Researcher: This site on dihydroneopterin aldolase from Betaproteobacteria is mostly helical, with greasy side chains lying among amides and charged groups. A binder has to cover it while compensating any polar group it strips of water.

The target sequence is: MDIIFLKEFRIKTLIGIYPWERKIPQTIELNIEIALPSRQAGMSDRIEDALDYSQVVHRINAILDQQHFSLLEALTENIAQMILIEFDSPWVKISAAKLDVIPGVKQLGICIERSQS

The starting nanobody is: QWQLVESGGGLVQAGGSLRLSCTASSFFISNYYTGWYRQTAGNEREWVAFISDYGETYYADSVKGRFTISRDNAKNTVYLQMNSLKPEDTAVYYCATKVNSPRGVKIYWGQGTPVTVSS

This is the structural model for those sequences.
């Protein structure tokens, strides 16, 4: 299974259940692994056969701009399902973490793995 | 499986009201344009109403002022409130979600819910 990855993708978004969290963006860090739908791009060397990871980034930014999540679990699930359906990926692994939110804990987050059913 | 399921169709007298529901499974309708088409026998499906990912609403001229589309993201459901129904509103109503993919725009369709408006 060939995988495209996005590591240490940091983005500011409204996230959380507290009133201040609904008004002040927080930085989250995403780490994303996306299975390619085929090996065609590696065999053909044609851009039209490749998964365009810049479009993945654009879509994540658009989702987080137009809707705000209370839970990292919900944010992560929404992004995972978007990747599976829009990019025809058979499998995705994604983690989302808040940075420095608890003394002594550098990152607090969730990691999920999803396949097309 | 990615699915849309419609409900709420039926028989109603002219001037009456119906509320259609469309619930999505396995994807989040908050990310996409979702709305309604309708089809009469022997004709192409015609656009009725859509709600955007940002919550903006759009209506065909034939239904403007009588139909209202809305969305409940927590229930992953889109509603079409149909008021002041006319016999010409008789059709099978289909829920549709437009999804961009690497191969272009895909439209995911429900199975349809029949609406009959009698005079």
């Amino acid at each position: 299974m060939d995988i495209i990855f996005l590591k240490e993708f940091r983005i500011k978004t409204l996230i959380g259940i507290y009133p201040w969290e609904r008004k002040i963006p927080q930085t989250i860090e995403l780490n994303i692994e996306i299975a390619l739908p085929s090996r065609q791009a590696g065999m053909s060397d044609r851009i039209e056969d490749a998964l365009d990871y810049s479009q993945v980034v654009h879509r994540i930014n658009a989702i987080l701009d137009q809707q705000h999540f209370s839970l990292l679990e919900a944010l992560t699930e929404n992004i995972a399902q978007m990747i599976l359906i829009e990019f025809d990926s058979p499998w995705v692994k994604i983690s989302a973490a808040k940075l420095d939110v608890i003394p002594g804990v550098k990152q607090l987050g969730i990691c999920i793995e999803r396949s097309q059913s | 499986q990615w699915q849309l399921v419609e409900s709420g169709g039926g028989l109603v007298q002219a001037g009456g009201s119906l509320r259609l529901s469309c619930t999505a499974s396995s994807f989040f309708i908050s990310n996409y344009y979702t709305g309604w088409y309708r089809q009469t026998a022997g004709n192409e499906r015609e656009w009725v109403a859509f709600i955007s990912d940002y919550g903006e609403t759009y209506y065909a001229d034939s239904v403007k002022g009588r139909f209202t589309i809305s969305r409940d993201n927590a229930k992953n459901t889109v509603y079409l409130q149909m008021n002041s129904l006319k016999p010409e509103d008789t059709a099978v109503y289909y829920c549709a979600t437009k999804v961009n993919s690497p191969r272009g725009v895909k439209i995911y369709w429900g199975q349809g819910t029949p609406v009959t408006v009698s005079s």

Modeller: Every structure and binding outcome here is predicted, not measured. Numbering runs sequentially along each chain, without an antibody scheme, and all mutations are in the binder.

Researcher: True or false: Y32->F, in CDR1, is predicted to bind less tightly than the starting design.

Modeller: True, far less tightly. Y32 rests against target E86 and hydrogen-bonds to it, whereas the mutant cannot be placed reliably. Phenylalanine lacks only the hydroxyl, which suggests that this bond matters.

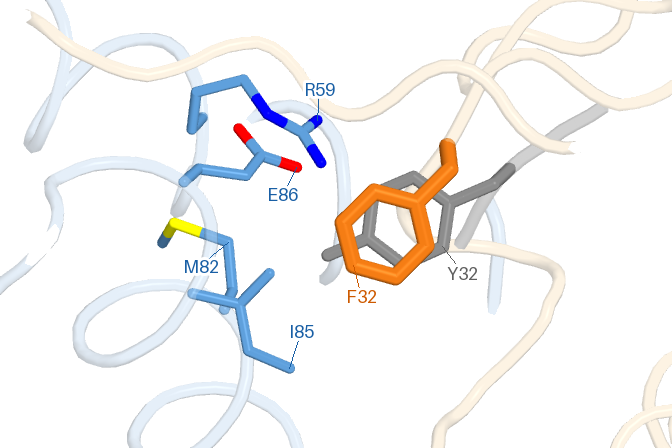
Y32->F near target R59, M82, I85 and E86, with the old side chain gray, the new one orange and target residues blue. These views use one predicted model apiece and draw its polar contacts as dashes; the text follows the consensus of the predictions, so the two can differ.

Researcher: Choose one label for Y54->D in CDR2: beneficial, detrimental or neutral.

Modeller: Neutral, as predicted, so the start remains the running best. Y54 hydrogen-bonds to target D65 and leans on Q66, while aspartate only grazes Q66. The tyrosine's contacts seem to contribute little.

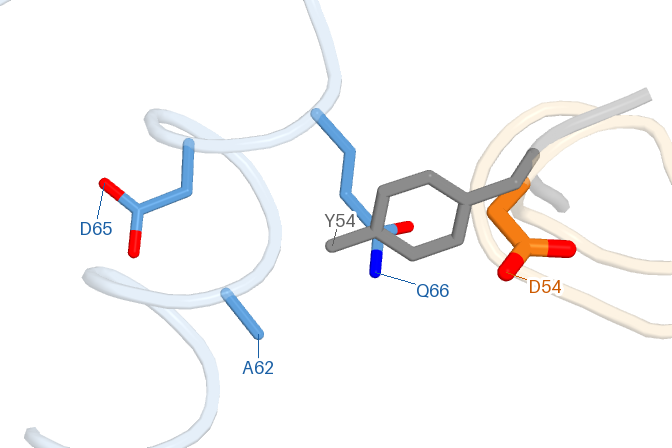
Y54->D beside target A62, D65 and Q66.

Researcher: Does F28->R in CDR1 give the target a stronger partner than the running best?

Modeller: No, a much weaker one is predicted. F28 lies across target E77, N78 and Q81, and no dependable pose emerges with arginine. Although these helical residues are polar, their carbon stems probably suit a flat ring better than a flexible, charged chain.

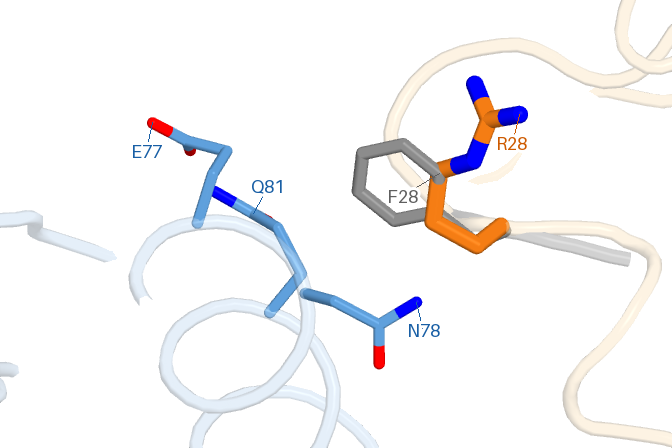
F28->R laid onto the earlier design's pose, with target E77, N78 and Q81.

Researcher: True or false: S101->F in CDR3 loosens predicted binding.

Modeller: True, greatly. Serine only brushes target E86, and the mutant has no convincing placement. With so little contact to lose, the likely trouble is a bulky nonpolar ring beside acidic groups.

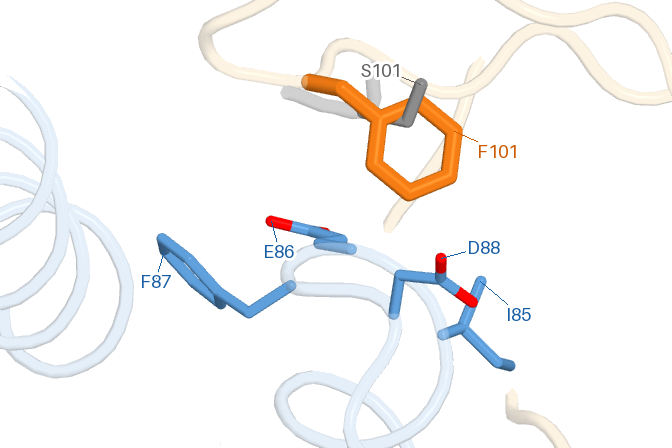
S101->F with target I85, E86, F87 and D88.

Researcher: Is F28->R together with N31->T beneficial, detrimental or neutral?

Modeller: Strongly detrimental in the prediction. Besides removing the F28 ring, this replaces a CDR1 asparagine that touches target I63 and hydrogen-bonds to Q67 and N78. The pose becomes uncertain, but F28->R does that alone, so threonine's share is unknown.

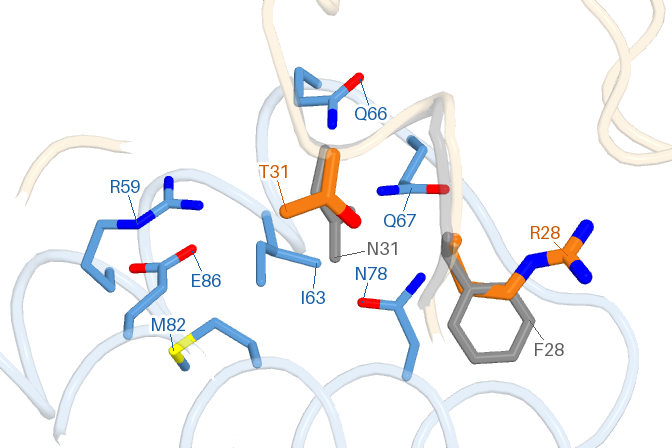
N31->T and F28->R laid onto the earlier design's pose, with target residues including I63, Q67 and N78.

Researcher: Does F27->V in CDR1 make a stronger partner?

Modeller: No, a weaker one is expected. F27 sits against target I85, and the valine mutant lacks a trustworthy pose. Valine is also hydrophobic, but may be too short to reach the isoleucine.

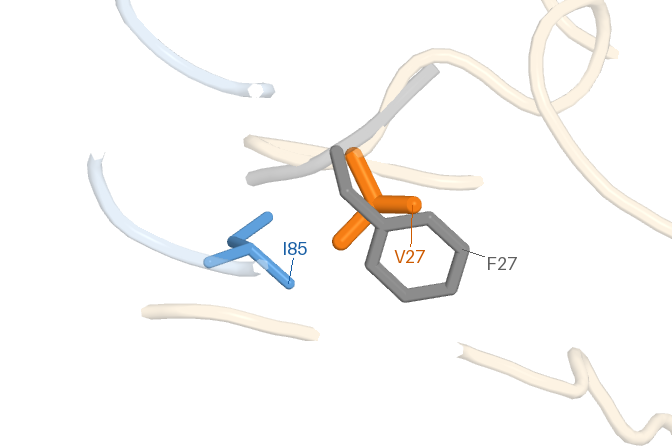
F27->V next to target I85.

Researcher: True or false: D53->T in CDR2 is modelled to bind less tightly than the running best.

Modeller: True. D53 rests on target Q66, and with threonine the binder's position is unclear. That contact alone does not explain the decline.

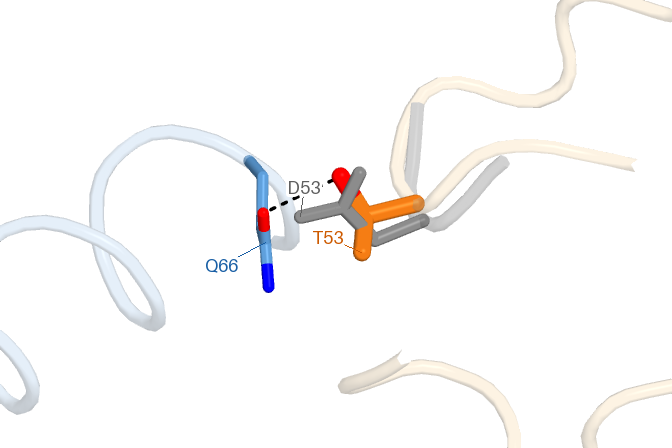
D53->T next to target Q66.

Researcher: Which label fits N100->R in CDR3?

Modeller: Beneficial, by prediction, and this mutant becomes the running best. Both asparagine and arginine merely skim target E86, so the contacts do not explain the gain. Longer-range attraction to the target's acidic groups is one possibility.

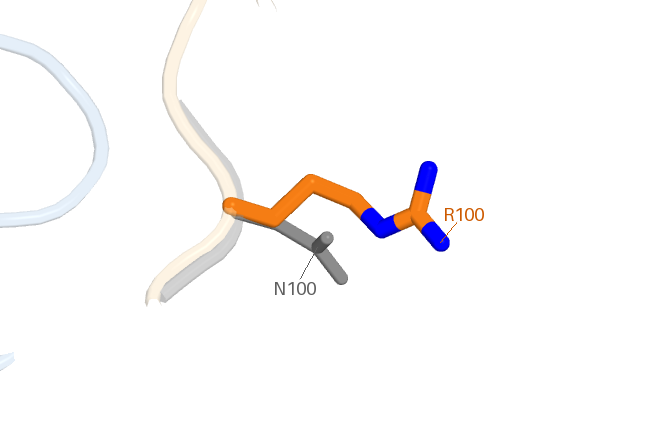
N100->R, with no target residue close enough to draw.

Researcher: Does R100->H with P102->Y give a stronger partner than that design?

Modeller: No, the computed binding is weaker. H100 remains marginal to target E86. Y102 keeps proline's contact with target F87 and adds a main-chain hydrogen bond with E86, against which binder S101 now settles. However, binder R103 loses its salt bridge to target D88, and binder Q1 its backbone hydrogen bond to target S117. These losses may outweigh the gains, though neither mutation can be singled out.

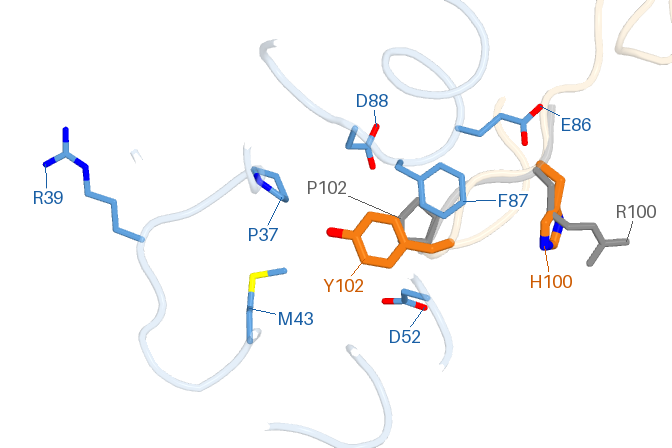
P102->Y and R100->H, with target residues including E86, F87 and D88.

Researcher: True or false: S101->K is predicted to bind less tightly than the running best.

Modeller: False; predicted binding tightens, and K101 is carried forward with R100. Where serine hardly reaches target E86, lysine hydrogen-bonds to the backbone of target I85 and forms a salt bridge with D88 in the adjoining loop. Its long chain and positive tip appear to suit this helix end, offering polar bonds that phenylalanine cannot.

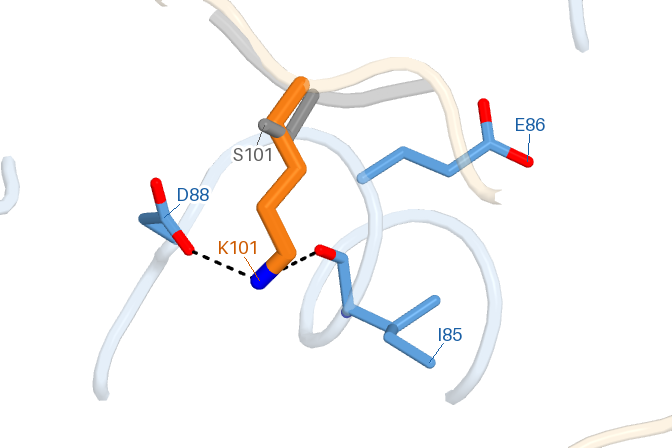
S101->K with target I85, E86 and D88.

Researcher: Choose a label for S26->G combined with R100->I.

Modeller: Detrimental, by a large predicted margin. S26 in CDR1 only grazes target Q81, as R100 does target E86, yet the mutant has no reliable pose. Extra loop flexibility or the lost charge could be responsible; the contacts do not settle it.

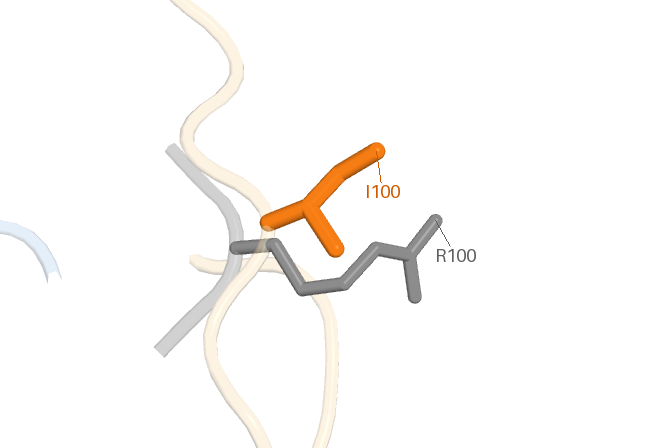
R100->I, with no target residue near enough to show.

Researcher: Does F28->R with Y108->M make a stronger partner?

Modeller: No, a far weaker one is modelled, without a credible pose. The binder gives up the ring covering target E77, N78 and Q81, and the CDR3 ring against target I85. Since F28->R is damaging alone, this says little about methionine.

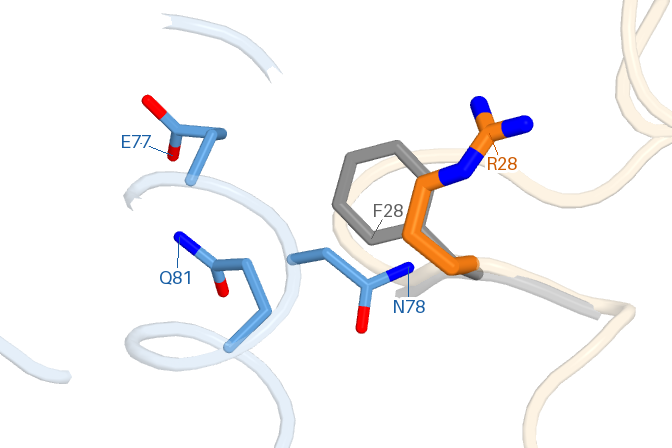
F28->R overlaid on the earlier design's pose, beside target E77, N78 and Q81.

Researcher: True or false: N31->S weakens predicted binding.

Modeller: True, severely. In the running best, N31 touches target I63, hydrogen-bonds to Q67 and N78, and makes a backbone hydrogen bond to R59. Serine retains only a glancing contact with R59, and neighbouring binder S30 loses its bonds to target Q66 and Q67. New contacts, from binder K101 to target D88 and binder R103 to the backbone of target E48, do not compensate. Serine is probably too short to bridge the partners that the amide reaches.

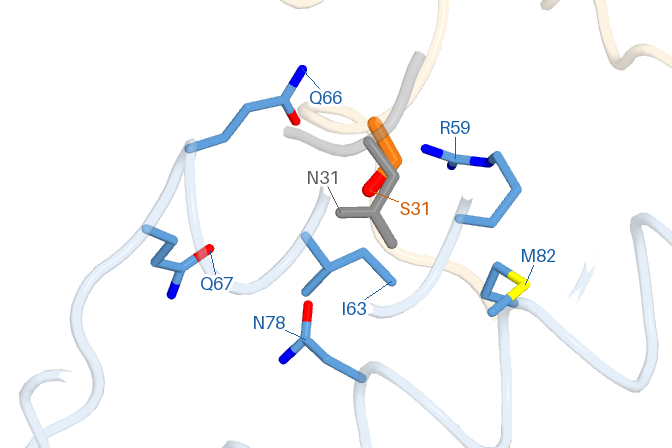
N31->S among target R59, I63, Q66, Q67, N78 and M82.

Researcher: Is Y54->G with Y108->F beneficial, detrimental or neutral?

Modeller: Beneficial in the prediction, and both join the running best. Glycine gives up most of the contact with target Q66, and binder S30 loses its backbone bond to that residue. F108 lies against target I85, as tyrosine does. Dropping the hydroxyl might suit that nonpolar neighbour, or glycine might relax CDR2, but the contacts show no clear cause and neither mutation is tested alone.

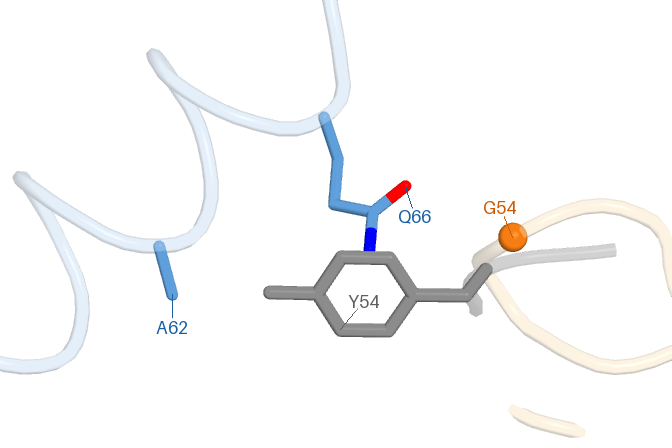
Y54->G beside target A62 and Q66.

Researcher: Does K101->L give the target a stronger partner?

Modeller: No, a much weaker one is expected. Lysine lies along target I85, bonds to its backbone and pairs with D88, whereas leucine scarcely meets I85 and E86. Binder N31 regains its backbone bond to target R59 without offsetting this. As with phenylalanine here, hydrophobic bulk seems a poor substitute for a charged amine.

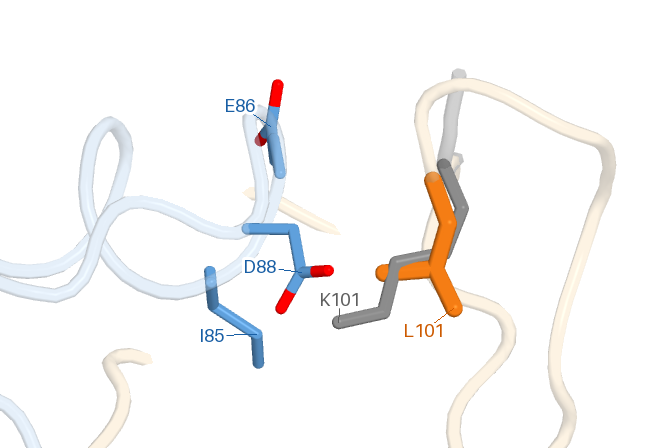
K101->L with target I85, E86 and D88.

Researcher: True or false: Y32->F, made in the present running best, lowers predicted affinity.

Modeller: True, sharply. The ring still meets target E86 and also touches I85, and binder N31 gains a backbone bond to target R59, but the hydrogen bond to E86 is gone. With packing preserved, the missing hydroxyl is the likeliest cause.

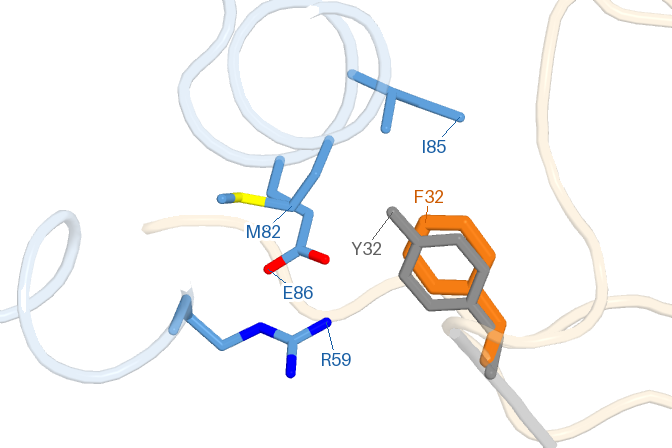
Y32->F among target R59, M82, I85 and E86.

Researcher: Which design ranks highest overall?

Modeller: The one carrying Y54->G, N100->R, S101->K and Y108->F. It is predicted to bind far better than the start, with moderate confidence in its interface.

Its sequence is: QWQLVESGGGLVQAGGSLRLSCTASSFFISNYYTGWYRQTAGNEREWVAFISDGGETYYADSVKGRFTISRDNAKNTVYLQMNSLKPEDTAVYYCATKVRKPRGVKIFWGQGTPVTVSS

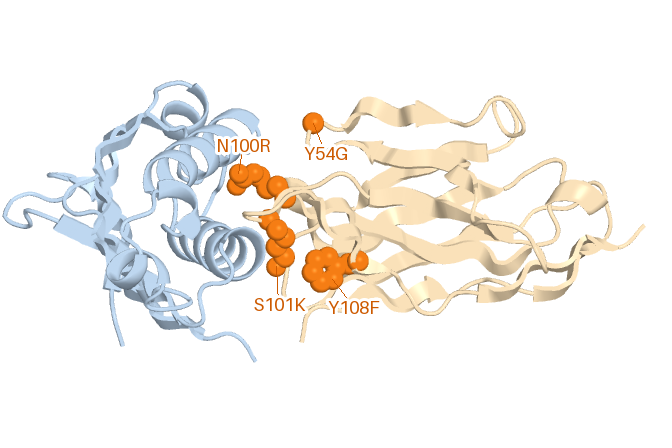
The whole final complex, with the target pale blue, the binder pale orange and side chains that differ from the start as orange spheres.

Researcher: What does this target want from a binder?

Modeller: The predictions favor nonpolar cover for target I85, supplied by binder W2, F27, V99 and F108, with P102 against target F87. In CDR1, they favor a ring at 28 over target E77, N78 and Q81, an asparagine at 31 bridging target Q67 and N78, and a tyrosine at 32 offering its hydroxyl to target E86.

In CDR3, they favor lysine at 101, reaching target D88 and the I85 backbone. Arginine is preferred at 100 for unclear reasons, despite ending up near the like charge of target R59. Binder position 54 can do without its ring, while 53 fares better as aspartate than as threonine.

They argue against shortening binder residues 27 or 31, putting arginine at 28, removing the hydroxyl at 32, or placing a greasy side chain at 101.